The target is a DUF1902 domain-containing protein from the cyanobacterium Okeania sp. SIO3I5. Its binding site runs from a set of strands, across a loop, to a helix, mixing hydrophobic patches with acidic side chains. The binder is an antibody Fv.

Target sequence: MAQQITCQVESFWDAEAKVWVATSADLPGLATEADTIEALSQKLREMIPELMVLNQIISSDYVGNIEFKLTSYRQEEIKVAS

Starting antibody: VH: EVQLQQSGPELVKPGASVKVSCKASGYRSRYYYMYWVKQSHGKSLEWIGYINSVNDATSYNQKFKGKATLTVDKSSSTAFMHLNSLTSEDSAVYYCARSSLDGFFLFEYWGQGTSVTVSS VL: DIVLTQSPASLAVSLGQRATISCKASQSLNVLSKIALNWYQQKPGQPPKLLIYAASKLASAIPARFSGSGSGTDFTLNIHPVQEEDAATYYCQQYMGGQPTFGGGTKLEIK

Co-folded model of the target and the binder:
Amino acid sequence: MAQQITCQVESFWDAEAKVWVATSADLPGLATEADTIEALSQKLREMIPELMVLNQIISSDYVGNIEFKLTSYRQEEIKVAS
Amino acid sequence: EVQLQQSGPELVKPGASVKVSCKASGYRSRYYYMYWVKQSHGKSLEWIGYINSVNDATSYNQKFKGKATLTVDKSSSTAFMHLNSLTSEDSAVYYCARSSLDGFFLFEYWGQGTSVTVSS
Amino acid sequence: DIVLTQSPASLAVSLGQRATISCKASQSLNVLSKIALNWYQQKPGQPPKLLIYAASKLASAIPARFSGSGSGTDFTLNIHPVQEEDAATYYCQQYMGGQPTFGGGTKLEIK
């Protein structure tokens, strides 16, 4: 059974800065931000392989698949007024 | 534009500790990497480590583990480097450098430098 | 650690001519399709200034007379035409393995 290369990524919405912020405990040095989850995911697709090479998780000539799981948190307050 | 203002020069005795500060202003995002770099007189640059402002994760050059400790105070937009057990080999100019989160190991913005002199 | 060897250690170039600075790495700096090499300029009494990233890409607000090239282990910084304000020391920097190192520097003088 082939070993699946995976990366857990956590993100949260910063309402003041109006950005999604992502980090990963699995991938040291990964931190990024984007205006939307879609833009964040696009950045992660490019950044994760590079950082895996830089952290020696994969070789610099690696060919294969990488999965990442993006878990996103956003908390908002709704004011209901009369 | 991003501006980094470092604390002033330090003249200290061997065995002492020093804490260098680096205050940022003019930044577009509140999230960043802060890098620290040493330059001994007449010599090249040495990377000390970084801290990211999102989760305070650090990475150090092995040469500086146990010597340097990096922290950030997000409320004051100030990063700190603590150097302990100083010897004459620690005499140098120390720089903070900063990048956006998209610029990993791109030392885009630099502080003016802090001279540390350890008298023997 | 990856060693970056710069040559020459110093050079003097006439105003308007070409300055060529070499940086050789002890290991390949290819990171998949990208290159983990940057160039900085440092004038006396000043911090370094980013010039080139990813071997060949100009940093913001850097004049086009600066150019970078190379891949793998061999890299070049070119300055053409050289102007008086280009007198400085130039450093290459790599970040393979998440452990940056700098070259020893090349001092450029205008003769």

Numbering is sequential along each chain rather than by an antibody convention. Antibody residues are marked heavy or light, and unmarked residues belong to the target. All structures and binding changes here are computed, and none is confirmed by measurement. Each variant is compared with its parent, the best design so far.

The first variant combines heavy S29H, Y33H and L101M. In the parent, heavy Ser29 hydrogen-bonds to Glu33, heavy Tyr33 to the backbone of Gly29 and Ala31, and heavy Leu101 rests on Ala31, Thr32 and Glu33. Predicted binding is on par with the parent, which stays. Heavy His33 keeps the Gly29 bond, while heavy His29 only grazes Glu33 and heavy Met101 loses its hold, so those two original contacts may be dispensable.

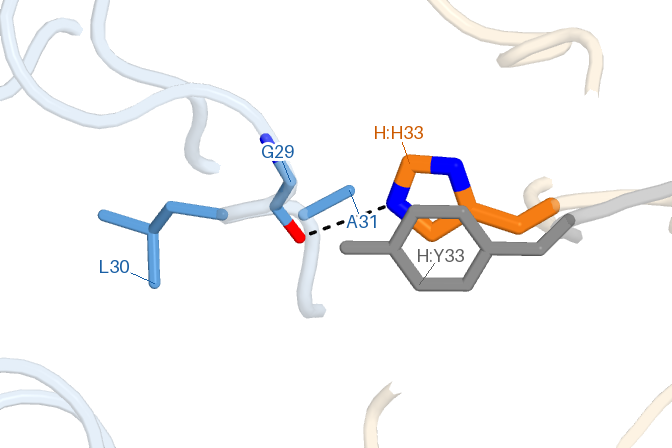
Heavy Y33H beside Gly29, Leu30 and Ala31, with the old side chain gray, the new one orange and target residues blue. Only one of the repeated predictions is pictured each time, with dashes for its possible hydrogen bonds; the text counts only contacts that most of the models share.

Heavy R30N comes with light L32S and Y95W. Heavy Arg30 pairs with Asp14 and Glu16, light Leu32 covers Pro49 and Val53 and shares a backbone bond with Ser60, and light Tyr95 lies against Leu54. Adding these substitutions should make binding much weaker. Light Trp95 still meets Leu54, but the other two positions disengage and the antibody shifts, probably because it loses anchors at both ends of the site.

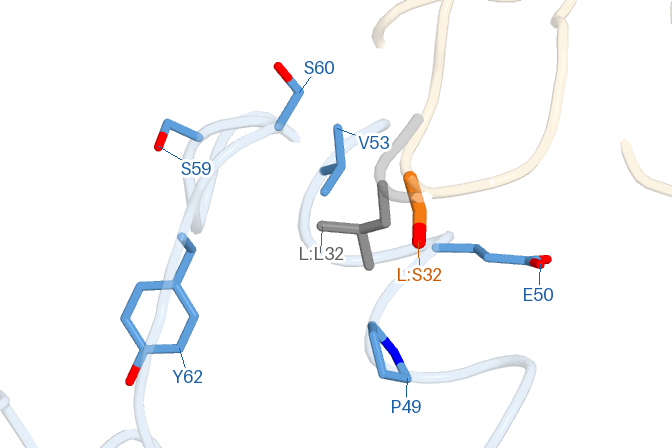
Light L32S near Pro49, Val53 and Ser60.

Heavy Y31H and F104I are joined by light N30H. Heavy Tyr31 sits on Phe12, Val19 and Val21 and hydrogen-bonds to Asp14; heavy Phe104 touches Gly29, Leu51 and Leu54; light Asn30 brushes Ser60. With these changes, binding is likely to be poorer. Heavy His31 retains Asp14 and Val21 but gives up Phe12 and Val19, and heavy Ile104 leaves Gly29. Smaller side chains plausibly bury less hydrophobic surface.

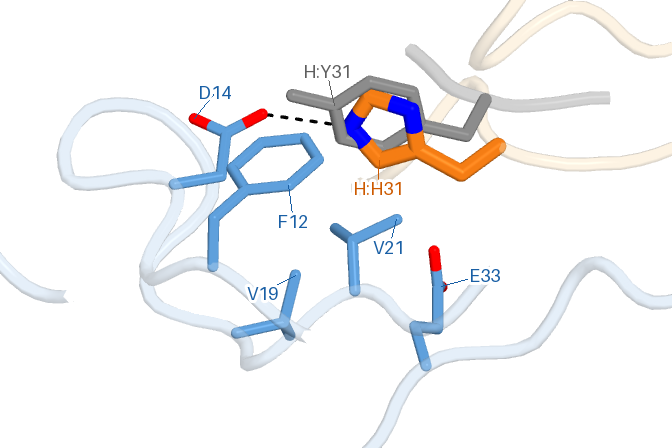
Heavy Y31H among Phe12, Asp14, Val19 and Val21.

Light G98S alters a glycine whose backbone bonds to that of Leu54. By the model's reckoning, this variant is a stronger binder, and it becomes the parent. The serine preserves that bond and adds one to Asn55, while light Gly97 also engages the Leu54 backbone. A small hydroxyl group seems well suited to the polar end of the helix.

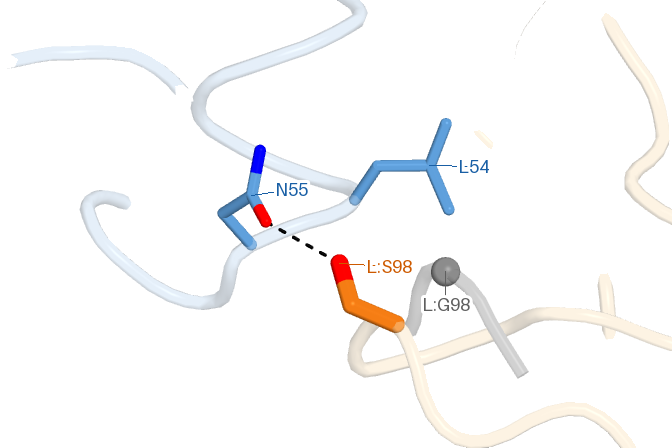
Light G98S beside Leu54 and Asn55.

Heavy F104M replaces the ring lying against Gly29, Leu51 and Leu54. The predicted affinity is about the same, and the parent is kept. Methionine holds only Gly29, while light Lys34 gains a salt bridge to Glu46, which may offset the lost packing.

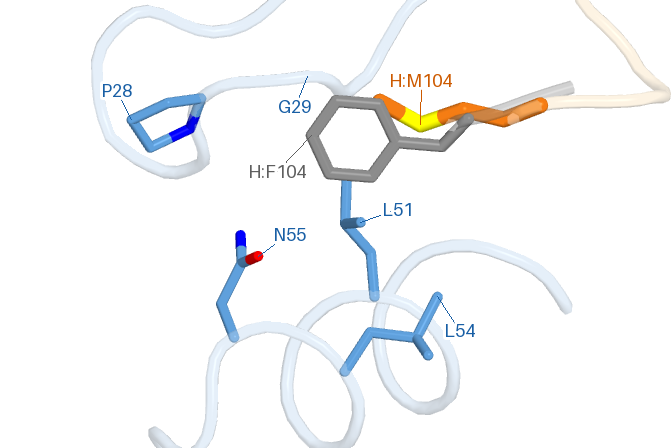
Heavy F104M near Gly29, Leu51 and Leu54.

Heavy Y27K, L101H and D102W come together. Heavy Tyr27 has no lasting contact, heavy Leu101 lies along Ala31 to Glu33, and heavy Asp102 bonds to Thr32 and pairs with Lys43. These substitutions should weaken binding. Heavy His101 skims the surface, and neither heavy Lys27 nor heavy Trp102 engages it. Lost packing and lost charge pairing could both contribute.

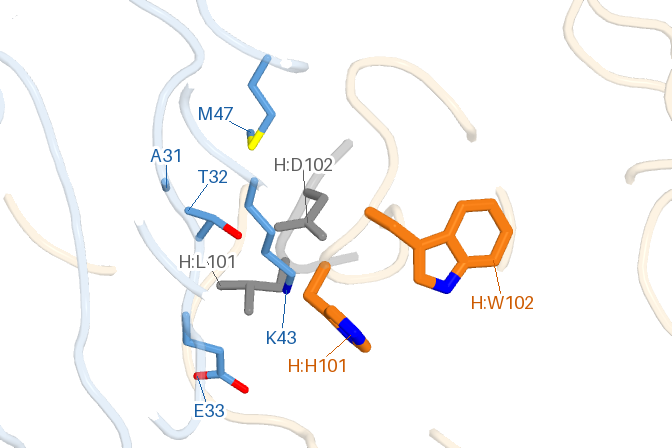
Heavy L101H and D102W near Ala31, Thr32 and Lys43.

Heavy D102I accompanies light L32S and S98T, changing the partners of Thr32 and Lys43, of Pro49 and Val53, and of Leu54 and Asn55, respectively. If they are made, binding is likely to be far poorer. All three new residues make only glancing contact. Even the added methyl of threonine may be awkward beside Asn55, though its effect is not isolated.

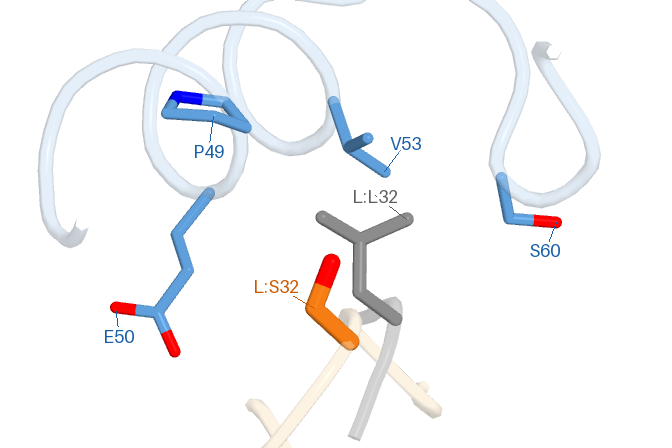
Light L32S near Pro49, Glu50 and Val53.

Another variant carries heavy R30K, N52L and L106I. In this parent, heavy Arg30 only just reaches Asp14, and heavy Asn52 and Leu106 have no stable contacts. The model rates it a stronger binder, and all three substitutions are carried forward. Heavy Lys30 pairs with Asp14 and Glu16, heavy Leu52 settles on Gly29 and Ala31, and heavy Ile106 stays off the target. Better charge pairing and a new hydrophobic contact are both plausible causes.

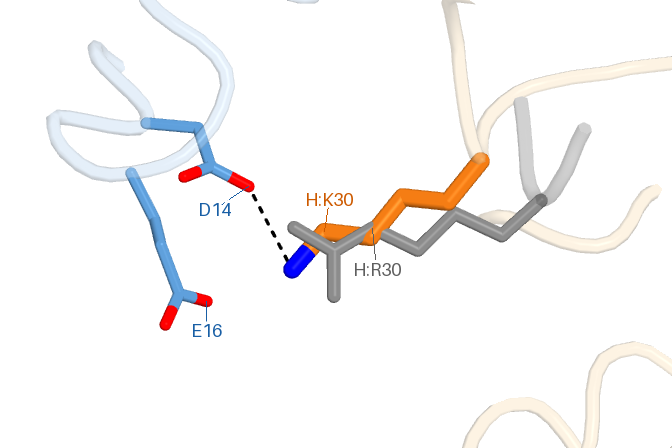
Heavy R30K beside Asp14 and Glu16, with the old binder laid onto the new pose.

Heavy N55K is combined with light K34F and G97A. Heavy Asn55 grazes Thr23, light Lys34 pairs with Glu46 and Glu50, and light Gly97 brushes Leu54 and Gln56. The variant is predicted to match the parent and is not adopted. Heavy Lys55 finds Glu10, light Phe34 leans on Glu50, and light Ala97 bonds to the Leu54 backbone. These gains may be balanced by the loss of the light Lys34 salt bridges and the heavy Tyr33 hydrogen bonds.

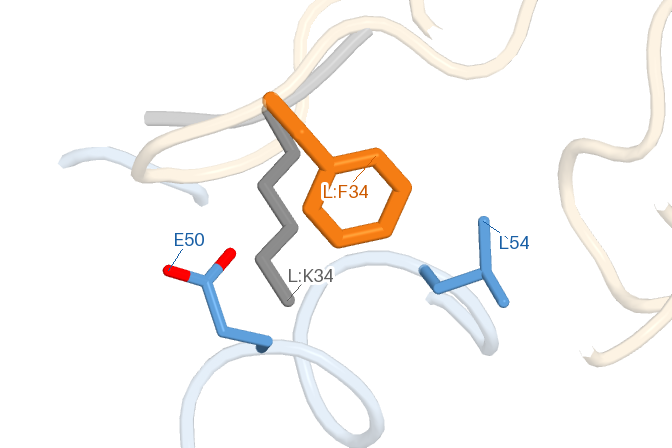
Light K34F near Glu50 and Leu54, with the old binder laid onto the new pose.

Heavy Y33W enlarges a ring that covers Gly29 and Ala31 and hydrogen-bonds to their backbone. This substitution should make binding weaker. Tryptophan keeps only the packing on Ala31, so in this setting its extra surface apparently fails to repay the lost bonds.

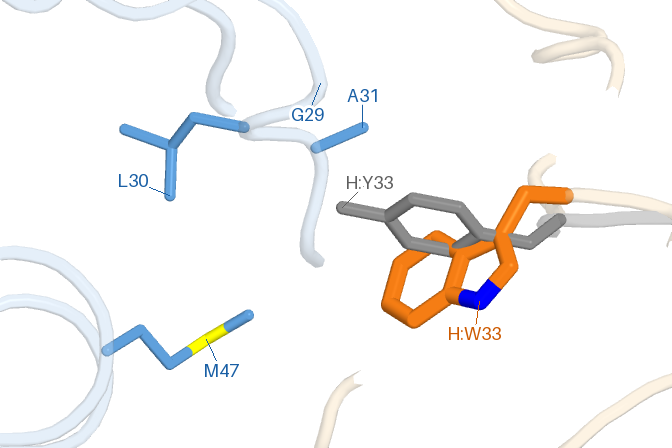
Heavy Y33W beside Gly29, Leu30 and Ala31.

Heavy Y33W is then paired with heavy S100D and light K34F. Heavy Tyr33 again holds Gly29 and Ala31, heavy Ser100 has no steady partner, and light Lys34 bridges to Glu46 and Glu50. If all three are made, binding is likely to be better, and this variant becomes the parent. Heavy Trp33 now covers both Gly29 and Ala31, light Phe34 rests on Glu50, and heavy Phe104 gains Pro28 and Gly29. Heavy Asp100 makes no lasting contact. The tryptophan's value evidently depends on its companions, perhaps through a better seating of the loops.

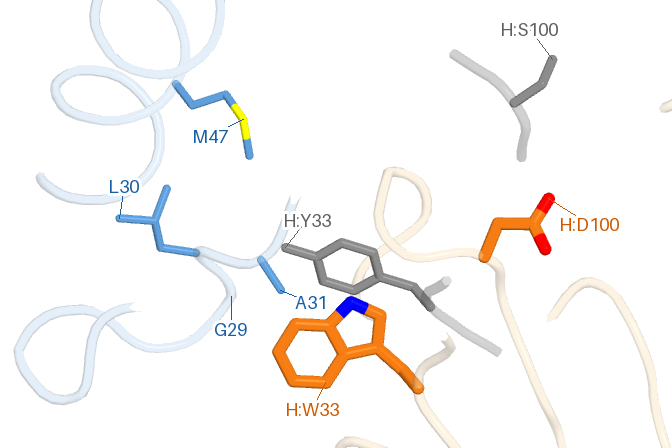
Heavy Y33W and S100D near Gly29, Ala31 and Met47.

Heavy L101F comes with light F34E and S98M. Heavy Leu101 touches Ala31 and Thr32, light Phe34 lies on Glu50, and light Ser98 bonds to Asn55. The model judges this variant a weaker binder. Heavy Phe101 spreads to Val21 and Glu33, but heavy Val54 loses Val21 and Thr23. Light Met98 trades the Asn55 bond for packing, and light Glu34 sits against Glu50, where like charges may repel.

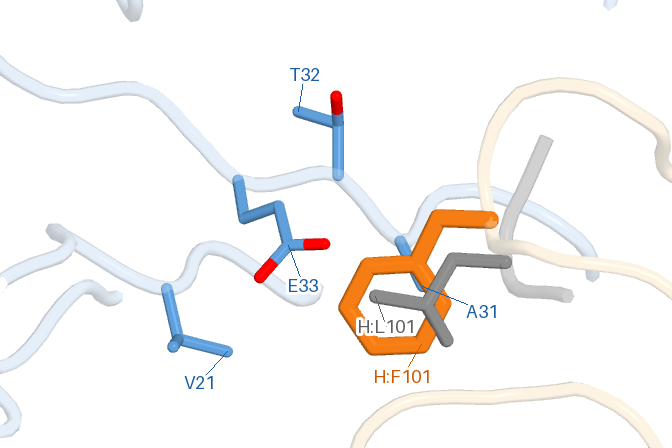
Heavy L101F among Val21, Ala31, Thr32 and Glu33.

Heavy K30R joins light S33T and I35T. Heavy Lys30 pairs with Asp14 and Glu16, light Ser33 hydrogen-bonds to Glu50, and light Ile35 has no settled contact. Predicted binding is level with the parent, which remains. Arginine keeps the salt bridges and light Thr33 the Glu50 bonds, suggesting that either basic residue and either small hydroxyl will serve.

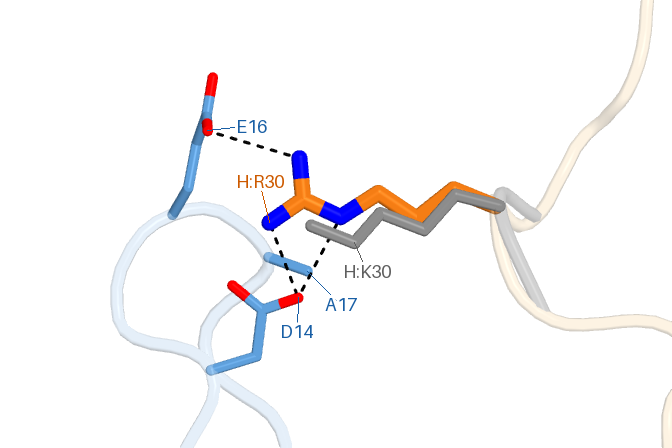
Heavy K30R beside Asp14 and Glu16.

Heavy L101F is tried with light A36P and Y95L. Heavy Leu101 rests on Ala31 and Thr32, while light Ala36 grazes Leu54 and light Tyr95 presses against it. Adding these should weaken binding. Both new light residues contact Leu54, but light Met96 loses it. Heavy Phe101 again reaches Val21 as heavy Val54 lets go of Val21 and Thr23, so the ring may simply displace a useful neighbor.

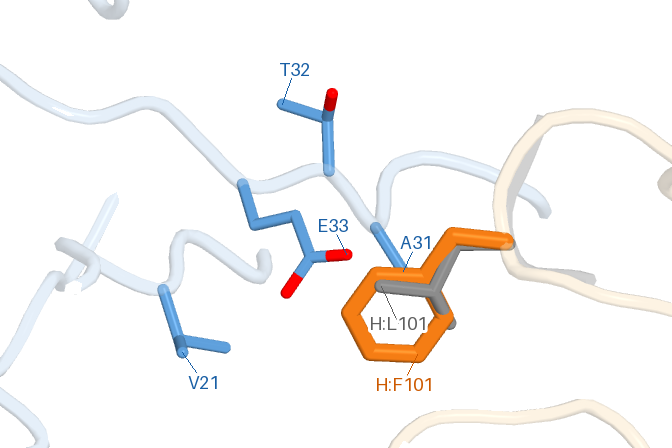
Heavy L101F against Val21, Ala31 and Thr32.

Heavy F104I accompanies light L32M and Y95D. Heavy Phe104 spans Pro28, Gly29 and Leu54; light Leu32 touches Pro49, Glu50, Val53 and Ser60; light Tyr95 covers Leu54. With these substitutions, binding is likely to be much poorer. Heavy Ile104 and light Asp95 scarcely reach the target, light Met32 loses Ser60, and nearby hydrogen bonds to the helix disappear. Stripping two rings from Leu54 and putting a charge beside it is probably costly.

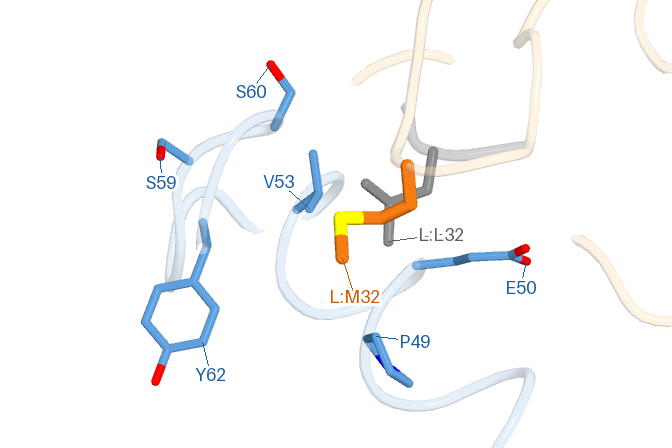
Light L32M near Pro49, Glu50, Val53 and Ser60.

Heavy Y31K and V54W come with light S33N. Heavy Tyr31 and Val54 share Phe12 and Val21, the former also bonding to Asp14 and the latter touching Thr23; light Ser33 bonds to Glu50. By the model's reckoning, the variant binds more weakly. Light Asn33 keeps Glu50, and heavy Trp54 exchanges Thr23 for Ala31. Heavy Lys31 leaves Phe12 and pairs with Asp14 and Glu33, but heavy Lys30 and Ser29 lose those same partners, so the new salt bridges may only replace existing bonds.

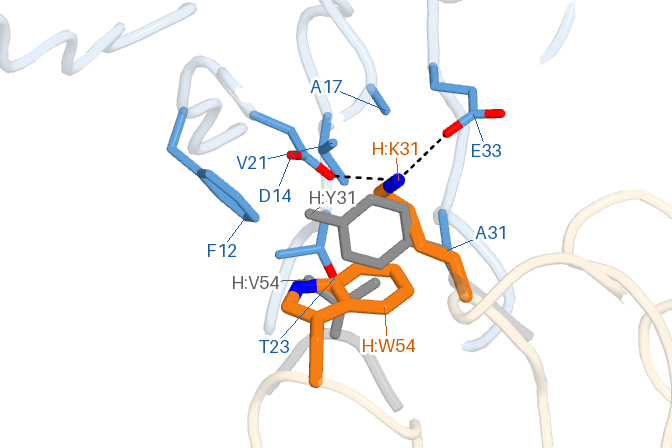
Heavy Y31K and V54W around Phe12, Asp14, Val21 and Glu33.

Light N30D changes a residue that only brushes Val53. Binding is predicted to be comparable, and the parent stands. The aspartate is equally peripheral, which probably explains why its charge matters little.

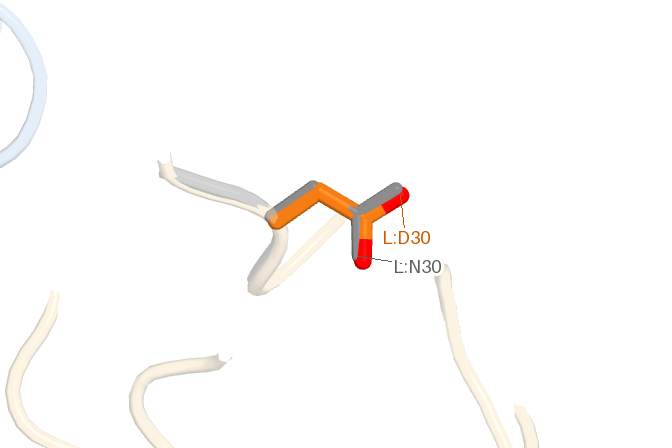
Light N30D, with no target residue close enough to be drawn.

Heavy W33I replaces the ring over Gly29 and Ala31. This substitution should make binding weaker. Isoleucine makes no steady contact, heavy Leu52 loses Ala31, and heavy Phe104 slips from Pro28 and Leu54 toward Leu51. The ring appears both to reach the target and to support the surrounding packing.

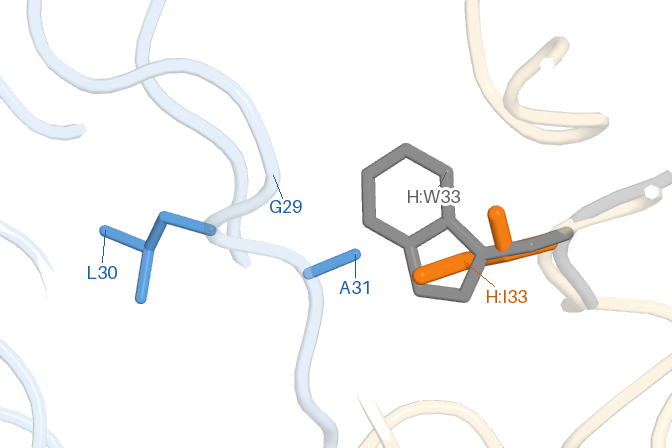
Heavy W33I near Gly29, Leu30 and Ala31.

The best design carries heavy R30K, Y33W, N52L, S100D and L106I with light K34F and G98S. It is predicted to bind far better than the starting antibody, through a confidently modelled interface.

Final antibody: VH: EVQLQQSGPELVKPGASVKVSCKASGYRSKYYWMYWVKQSHGKSLEWIGYILSVNDATSYNQKFKGKATLTVDKSSSTAFMHLNSLTSEDSAVYYCARSDLDGFFIFEYWGQGTSVTVSS VL: DIVLTQSPASLAVSLGQRATISCKASQSLNVLSFIALNWYQQKPGQPPKLLIYAASKLASAIPARFSGSGSGTDFTLNIHPVQEEDAATYYCQQYMGSQPTFGGGTKLEIK

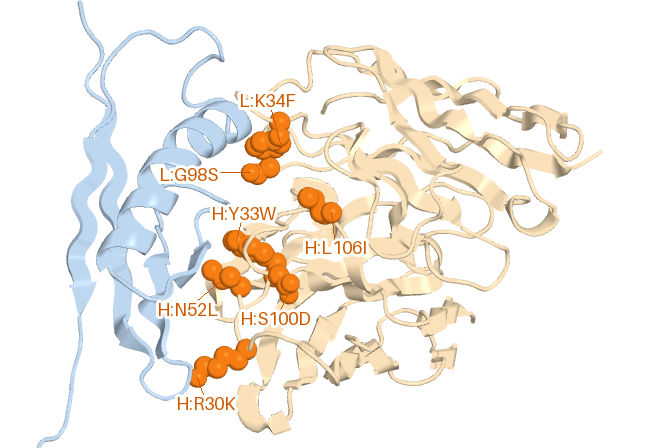
The whole final complex, with the target pale blue, the binder pale orange and side chains that differ from the start as orange spheres.

On the strands, the predictions favor lysine or arginine at heavy 30 for Asp14 and Glu16, tyrosine at heavy 31 for Phe12, Val21 and Asp14, and compact hydrophobic residues at heavy 54 and 101. Over Gly29 and Ala31 they favor a ring at heavy 33, with leucine at heavy 52 nearby; tryptophan does better than tyrosine only alongside heavy Asp100 and light Phe34. Along the helix they favor leucine at light 32, a small hydroxyl at light 33 for Glu50, phenylalanine or methionine at heavy 104, tyrosine at light 95 against Leu54, and serine at light 98 for Asn55, the one gain traced to a single substitution.

The predictions disfavor isoleucine at heavy 33 and, on the less certain evidence of combined substitutions, replacing light Leu32 or heavy Asp102, isoleucine at heavy 104, and acidic residues at light 34 or 95. Bulky or charged additions look unpromising wherever they take a target residue away from a neighbor that already holds it.